Side-chain substitutions in a minibinder against a transposase

The target is a transposase, an enzyme that moves segments of DNA, and the chain used here may be only one domain of it. The binding site is a largely helical surface with adjoining loops, and the starting design is a 93-residue minibinder. All structures and binding effects described here are predictions from a model, and none is an experimental observation.

Target sequence: MPPRNEALPTVMRRLAAGKMLMEGASVSDVAAQLHISENTVRKYRALMNEGGLESLRQMSVGGRSSVLDEAAMEWIAAALRGPASIHGFPSDAWTSNRLRELIRSRFGVSYSRVYTWQIATNLGLGHRLTKSRK

Starting binder sequence: SPAEEALASLSPELLAELKALFRRAYETIIGARGRGSLSEAEKAEALSLFRQIEDRAGIDALSLLMQRFPFKSDAERAFFERQFEEVWFADED

In silico complex, binder last:
């Protein structure tokens, strides 16, 4: 069976890409040398421009992106007001892990549990997240 | 936001107390950064301080205090958040 996420860049590869970009290497040269797509290199360049190498080190799968626009936030809020079971979870309770998985499955981004919890707070729905699946 | 409105409605005195509790937790956690992890006593102290904030002003207040805290760097925030996750969300796992 093919492993999922087998092609995900390692932190070391991301840092190598960032160092090459700092030294003036082109997107195509970085992509060729590190065996990653040019689109991935452009993403790393954007992160480098925002916060340097540390942005690349702290990048998770999917990163902390601004992918979630106002419509996405409204959709998440609607989900949190209802039971988690509607979204395929085995019980009605929401947790930070379940919300993180909801966001990943619907929008393709992976956030930390803290950032996911903060999303719920900023929606006024932090109280919907329990610490237990019970 | 409703969470921001609720925080703004707290008395100045209560808000100052909550900020002091959060700063104590921050100092406990960041004080352990050289070791890379918290001792069990440090975890218990941080958890107790976070629970006091939640008990007095709700979970959204804790979340907002963290969001607004003036961490010295992104690396400091990242370390704090990793330790927070281990302490606060332990029961989810």
């Amino acid at each position: 069976m093919p492993p999922r996420n087998e092609a995900l860049p390692t932190v070391m590869r991301r840092l190598a890409a960032g160092k090459m970009l700092m030294e003036g290497a082109s997107v195509s040269d970085v992509a060729a040398q590190l065996h990653i797509s040019e689109n991935t290199v452009r993403k790393y360049r954007a992160l480098m421009n925002e916060g340097g190498l540390e942005s690349l080190r702290q990048m998770s799968v999917g990163g902390r992106s601004s992918v979630l626009d106002e419509a996405a936030m409204e959709w998440i809020a609607a989900a949190l007001r209802g039971p988690a079971s509607i979204h395929g979870f085995p019980s009605d309770a929401w947790t930070s892990n379940r919300l993180r998985e909801l966001i990943r499955s619907r929008f393709g981004v992976s956030y930390s549990r803290v950032y996911t919890w903060q999303i719920a707070t900023n929606l006024g729905l932090g109280h919907r997240l329990t610490k237990s699946r019970k | 936001s409703p969470a921001e409105e609720a925080l703004a409605s707290l008395s100045p005195e209560l808000l100052a107390e909550l900020k002091a509790l959060f700063r104590r937790a921050y100092e406990t956690i960041i004080g352990a950064r050289g070791r890379g992890s918290l001792s069990e006593a440090e975890k218990a102290e941080a958890l107790s301080l976070f629970r006091q904030i939640e008990d007095r002003a709700g979970i959204d207040a804790l979340s907002l205090l963290m969001q607004r805290f003036p961490f010295k760097s992104d690396a400091e925030r990242a370390f704090f958040e990793r330790q927070f996750e281990e302490v606060w969300f332990a029961d989810e796992d």

The site centers on a target helix carrying Arg113, Val114, Trp117, Gln118, Thr121 and Asn122. It is bordered by target Thr95, Ser96 and Asn97 and by a stretch running from Gly124 to Arg133. The binder meets this surface mainly through helices 4 and 5. Each variant carries one substitution in the binder and is compared with the running best, which is initially the starting design.

Aspartate 93 to glutamate, at the binder's C-terminus, is predicted to be neutral. Asp93 forms a salt bridge with target Arg113, whereas the longer glutamate finds no stable partner. New bonds from binder Asp91 and the Trp88 backbone to target Lys131 may offset the loss. The starting design is retained.

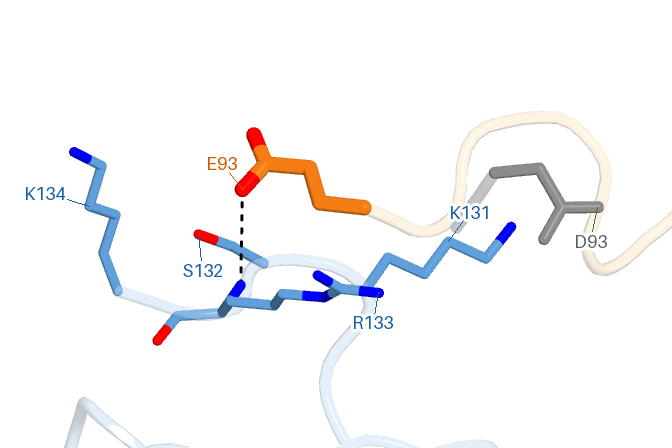
Aspartate 93 to glutamate near target Lys131 to Lys134, with the old side chain gray, the new one orange and target residues blue. The close-ups each come from a single predicted structure, whose polar contacts are dashed; the text counts only contacts that most of the models share.

Phenylalanine 89 to isoleucine, in helix 5, leaves the ranking about the same and is not adopted. The phenyl ring lies against target Ser96, Arg113, Val114 and Trp117, and the smaller isoleucine keeps all but Ser96. The binder shifts, losing the hydrogen bonds from its Glu85 to the target backbone while gaining packing at target Trp117, Gly124 and Gly126. These changes may roughly cancel.

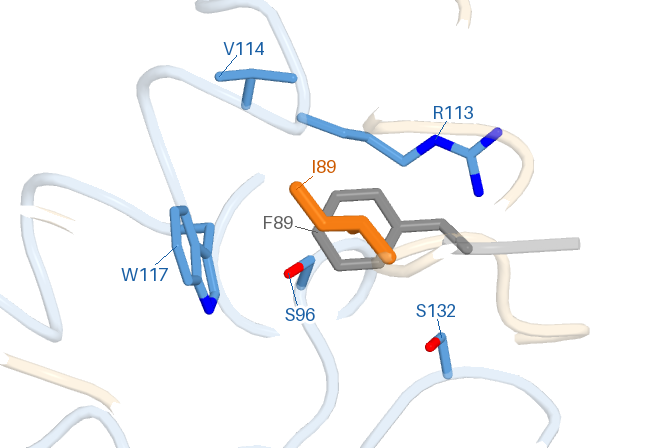
Phenylalanine 89 to isoleucine with target Ser96, Arg113, Val114 and Trp117.

Glutamine 67 to asparagine, in helix 4, is disfavored by the calculation. Gln67 rests on target Gln118 and hydrogen bonds to Asn122. Asparagine keeps the packing but loses the bond, and the binder moves on the target. The amide, now one methylene shorter, probably cannot reach its partner.

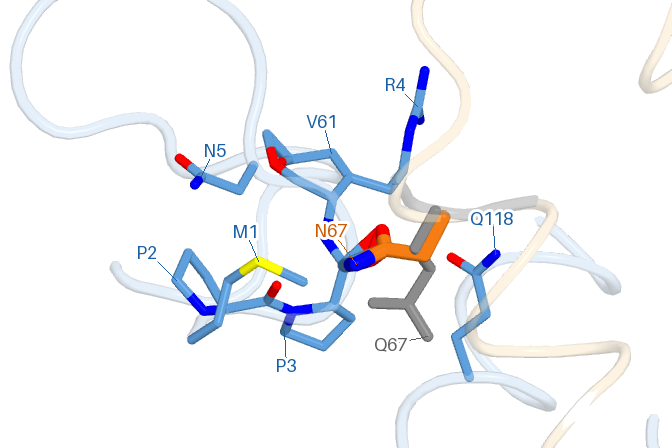
Glutamine 67 to asparagine with target Gln118, Val61 and the target's N-terminal residues.

Isoleucine 59 to aspartate, also in helix 4, is predicted to be severely damaging. Ile59 packs against target Trp117, and the model cannot place the variant on the target with confidence. A plausible cause is the cost of stripping water from a carboxylate beside a largely nonpolar ring.

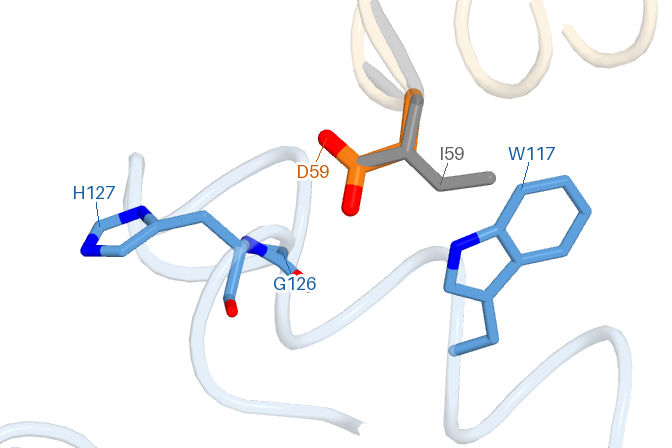
Isoleucine 59 to aspartate, laid onto the earlier pose, with target Trp117, Gly126 and His127.

Serine 63 to valine ranks far lower. Ser63, on the same helix, sits against target Trp117 and Thr121 and hydrogen bonds to the latter. No reliable binding arrangement emerges for the variant. Valine lacks the hydroxyl and adds a branch close to the backbone, and either change could disrupt a close fit between helices.

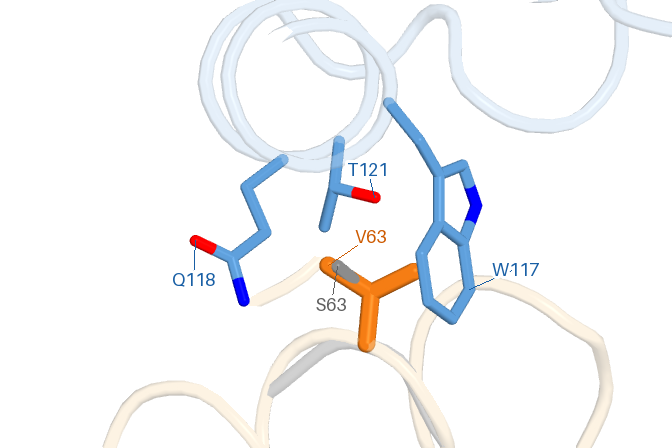
Serine 63 to valine, laid onto the earlier pose, with target Trp117, Gln118 and Thr121.

At the end of helix 5, glutamate 92 to aspartate is predicted to be tolerated, with no clear gain. Glu92 touches target Thr95 and hydrogen bonds to Ser96 and the backbone of Asn97. Aspartate bonds only to Asn97, and binder Arg51 comes near the like charge of target Arg133. The contacts do not explain why this costs so little. The starting design remains the running best.

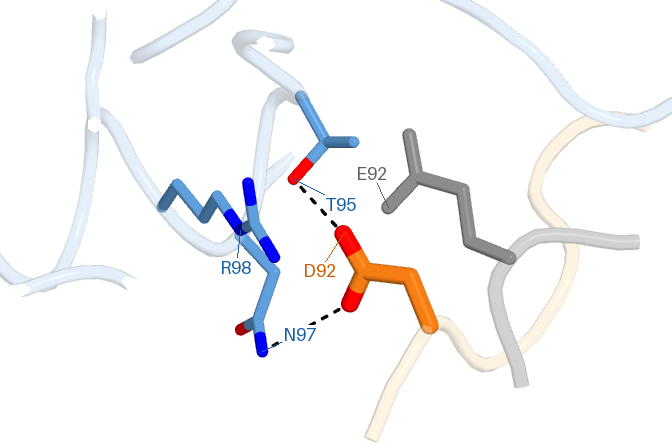
Glutamate 92 to aspartate with target Thr95, Asn97 and Arg98.

Glutamate 85 to aspartate, in helix 5, is predicted to be beneficial. Glu85 packs on target Arg113 and Val114 and hydrogen bonds to their backbone. Asp85 instead lies against Arg113 and forms a salt bridge with it, while binder Glu92 trades a hydrogen bond to target Ser96 for one to Asn97. The shorter side chain appears to position its charge better for the arginine. This variant becomes the running best.

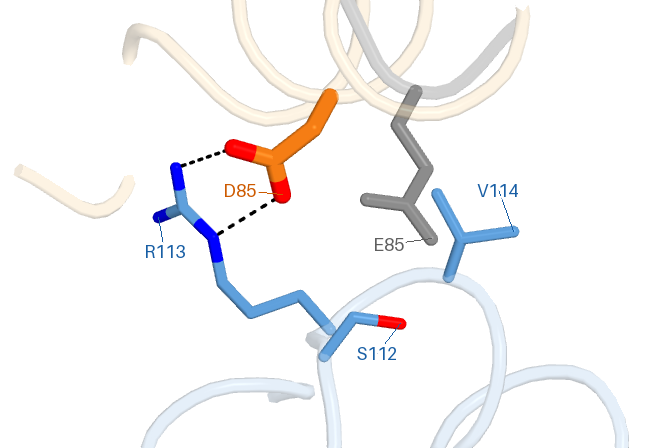
Glutamate 85 to aspartate with target Ser112, Arg113 and Val114.

Aspartate 91 to glycine is inferior by the score. Asp91, late in helix 5, rests on target Ser132, which glycine only grazes. The neighboring binder Glu92 loses contacts with target Ser96 and Asn97, although binder Glu54 gains a salt bridge with target Arg133. Glycine stabilizes helices poorly and may loosen the turn that presents Glu92.

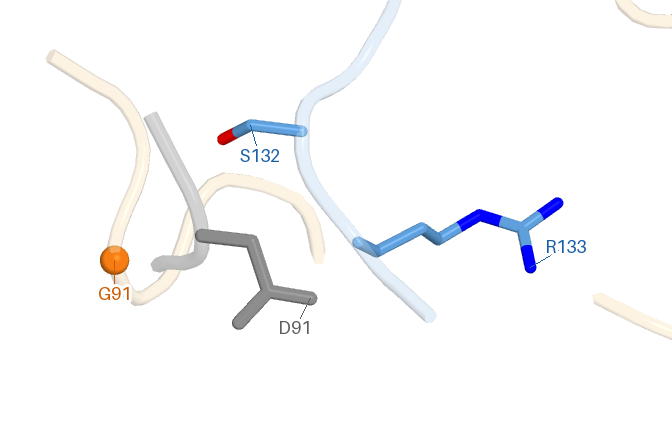
Aspartate 91 to glycine with target Ser132 and Arg133.

The calculation strongly disfavors aspartate 85 to proline. The carboxylate that pairs with target Arg113 is removed, and the position of the binder becomes uncertain. Proline also lacks the backbone hydrogen needed within a helix, so distortion of helix 5 may compound the loss of charge.

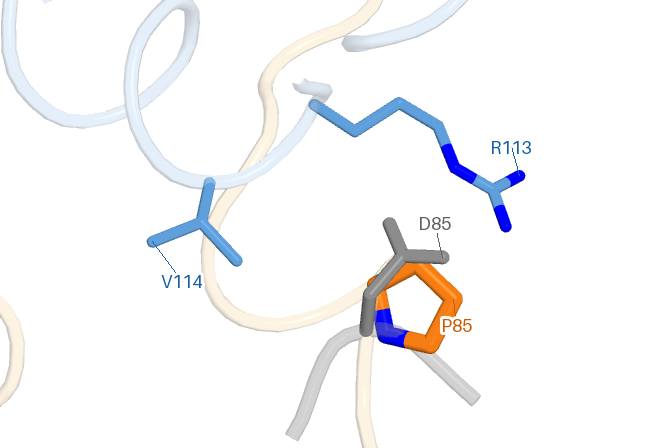
Aspartate 85 to proline, laid onto the earlier pose, with target Arg113 and Val114.

Arginine 77 to lysine, early in helix 5, is superior by the score. Arg77 lies close to target Arg64, an unfavorable pairing of positive charges. Lys77 is no longer near that residue and only brushes target Asn49. Since lysine is also positive, the gain probably reflects where the charge sits, with less repulsion as a result. The substitution is carried forward alongside Asp85.

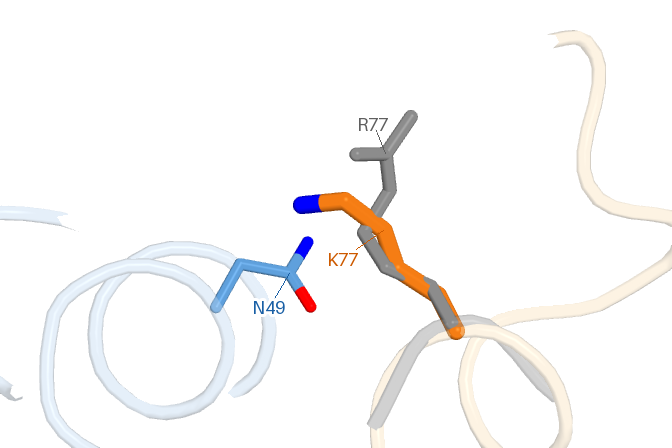
Arginine 77 to lysine with target Asn49.

Serine 63 to phenylalanine is predicted to be highly deleterious. The ring touches target Val114, Trp117, Gln118 and Thr121, but the hydrogen bond to Thr121 is gone. Binder Leu62 and Met66 lose their hold on target Trp117, and the salt bridge from binder Glu54 to target Lys131 breaks. Together with the valine result, this suggests that the position needs a small hydroxyl-bearing residue, and that extra bulk displaces its neighbors.

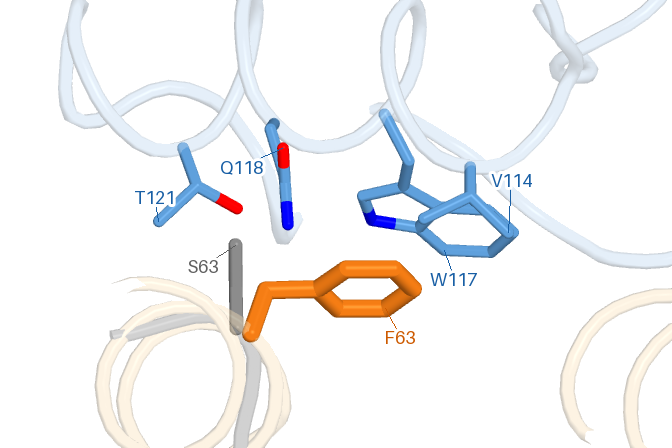
Serine 63 to phenylalanine with target Val114, Trp117, Gln118 and Thr121.

Glutamine 83 to glutamate ranks lower. Neither residue at this helix 5 position makes a lasting contact with the target. Binder Glu92 loses contacts with target Asn97 and small gains appear elsewhere, but the contacts offer no direct explanation. Added charge on an already acidic helix may act indirectly.

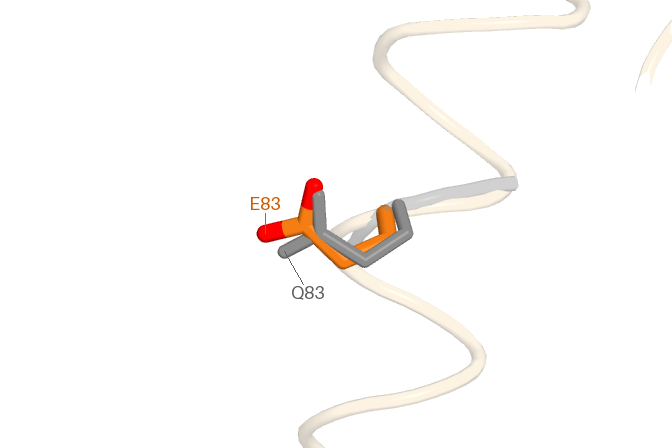
Glutamine 83 to glutamate, with no target residue close enough to be drawn.

Isoleucine 59 to threonine is predicted to be advantageous. Where isoleucine only packs on target Trp117, threonine hydrogen bonds to it and lies against Gly126. Binder Pro2 and Asp60 gain packing on target Gly124, while Asp60 and Leu64 give up contacts with target Thr121. Threonine keeps the branched shape of isoleucine and adds an uncharged hydroxyl, which may explain why it suits a position where aspartate does not. It joins Asp85 and Lys77 in the running best.

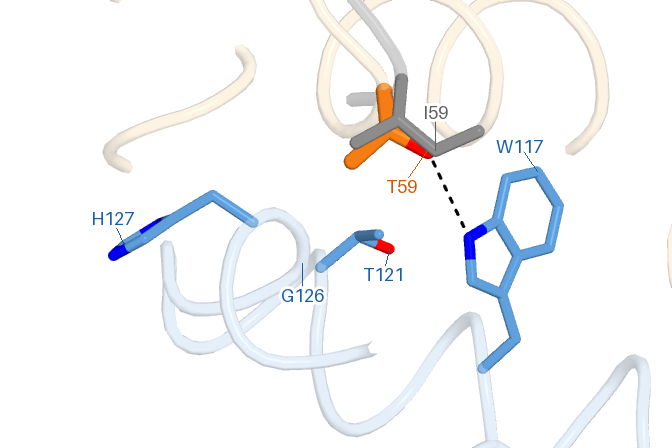
Isoleucine 59 to threonine with target Trp117, Thr121, Gly126 and His127.

Phenylalanine 84 to leucine, in helix 5, is predicted to be deleterious. Both side chains pack on target Trp117. Binder Asp60 leaves target Gly124 and bonds to Thr121, and binder Glu92 loses a hydrogen bond to target Ser96. The broad aromatic ring may support the tryptophan better than leucine does, although the contacts alone do not settle this.

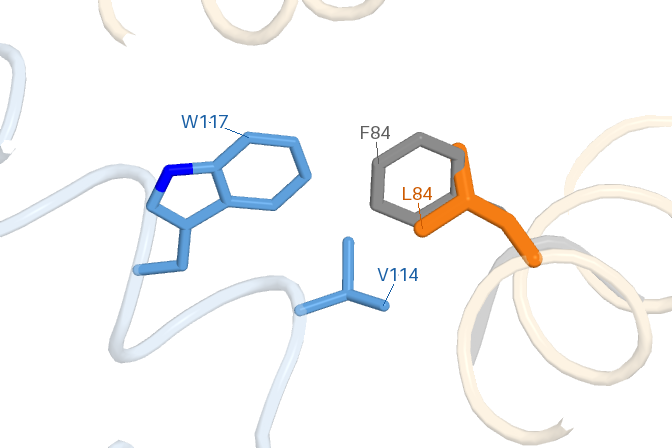
Phenylalanine 84 to leucine with target Val114 and Trp117.

Aspartate 60 to threonine, in helix 4, scores about level with the running best and is not kept. Asp60 touches target Thr121 and Gly124 and hydrogen bonds to the backbone of Gly126. Threonine keeps only the Thr121 contact. The binder repositions so that its Ala3 meets target Asn122 and its Pro2 leaves Gly124, suggesting that this edge of the interface accepts more than one arrangement.

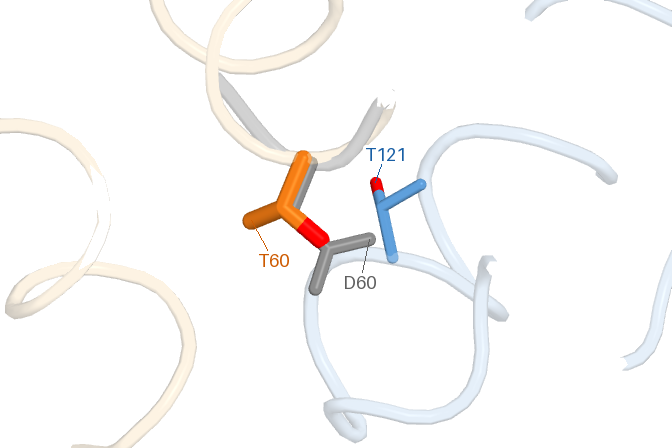
Aspartate 60 to threonine with target Thr121.

In helix 1, alanine 3 to valine is predicted to be neutral. Ala3 scarcely reaches target Thr121. The larger valine packs on target Asn122, but binder Pro2 loses its contact with target Gly124. One peripheral contact apparently replaces another, and the running best is unchanged.

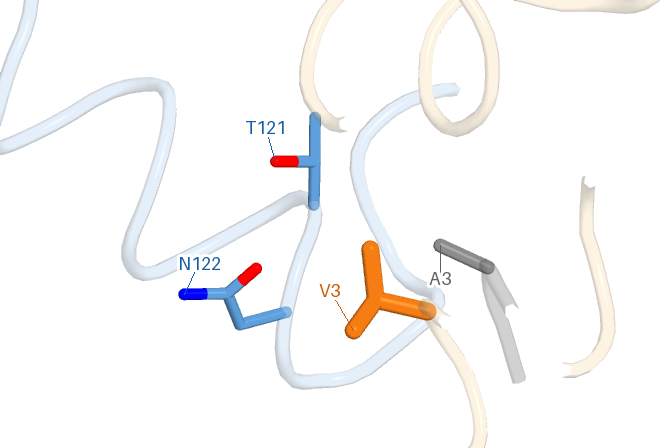
Alanine 3 to valine with target Thr121 and Asn122.

Aspartate 85 to leucine is markedly inferior by the score. Leucine still lies against target Arg113 but cannot pair with its charge, and binder Glu92 forms a salt bridge with the arginine instead. Binder Thr59 loses its hydrogen bond to target Trp117, and binder Phe89 loses packing on target Ser96 and Val114. Because leucine fits helices well, this result points to the carboxylate itself as important at position 85.

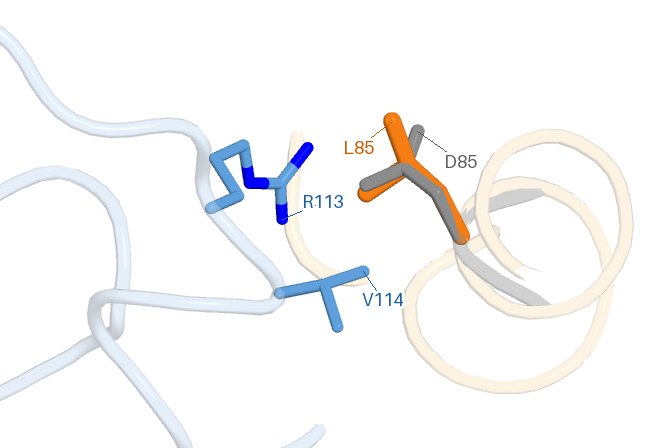
Aspartate 85 to leucine with target Arg113 and Val114.

Phenylalanine 89 to tyrosine is disfavored by the calculation. The added hydroxyl hydrogen bonds to target Ser96, and the ring still touches Ser96 and Arg113, but it no longer packs on Val114 or Trp117. Binder Asp85 also loses packing on target Arg113. The new polar bond seems a poor exchange for the nonpolar contacts.

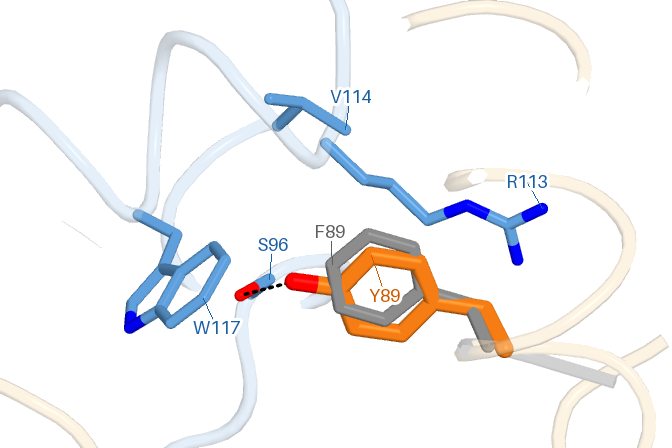
Phenylalanine 89 to tyrosine with target Ser96, Arg113, Val114 and Trp117.

Phenylalanine 89 to leucine ranks lower. Leucine keeps target Arg113, Val114 and Trp117 but does not reach Ser96. The hydrogen bond from binder Thr59 to target Trp117 disappears, as does the packing of binder Pro2 and Asp91. Isoleucine touches the same target residues without a penalty, so the loss of Ser96 is not a sufficient explanation. Side-chain shape may matter, or the fact that isoleucine is tested in an earlier design.

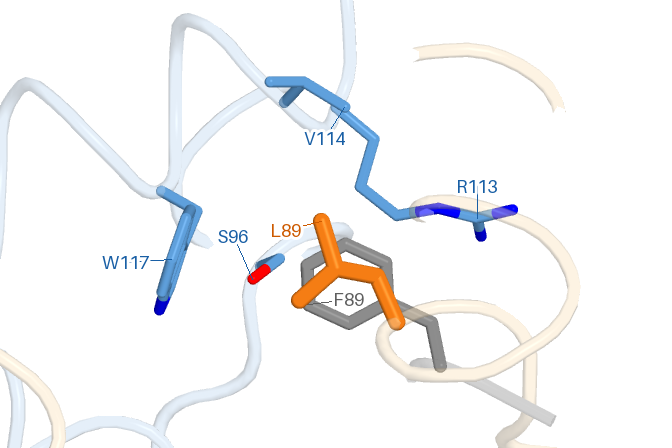
Phenylalanine 89 to leucine with target Ser96, Arg113, Val114 and Trp117.

The best design overall carries three substitutions: glutamate 85 to aspartate, arginine 77 to lysine and isoleucine 59 to threonine. It ranks far higher than the starting design, and its interface is predicted with confidence.

Final binder sequence: SPAEEALASLSPELLAELKALFRRAYETIIGARGRGSLSEAEKAEALSLFRQIEDRAGTDALSLLMQRFPFKSDAEKAFFERQFDEVWFADED

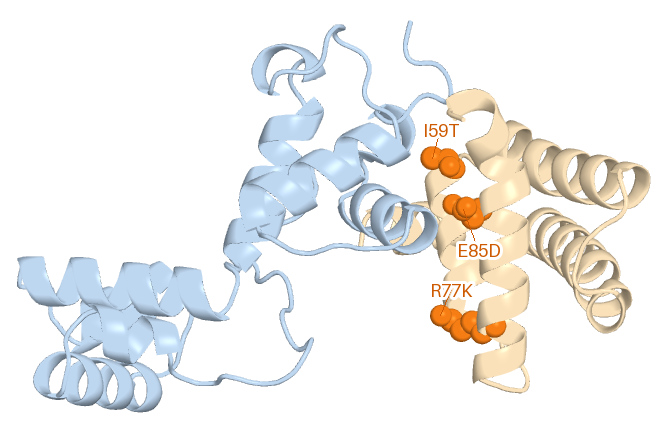
The final complex, with the target pale blue, the binder pale orange and the substituted side chains as orange spheres.

The predictions favor a binder that surrounds target Trp117 with nonpolar side chains and a few well-placed hydroxyls. Binder Leu62, Met66, Phe84 and Phe89 supply the packing. Phenylalanine is preferred to leucine at 84 and to leucine or tyrosine at 89, where isoleucine is tolerated in the starting design. Position 59 favors threonine, which bonds to the tryptophan, and position 63 favors serine, which bonds to target Thr121. Position 67 favors glutamine, long enough to reach target Asn122, and position 85 favors an acid, preferably aspartate, facing target Arg113. Binder positions 3, 60, 92 and 93 accept the changes tried.

The calculations argue against a negative charge at binder position 59, larger nonpolar residues at 63, and proline or leucine at 85. They also disfavor glycine at 91, glutamate at 83 and an arginine at 77 that approaches target Arg64.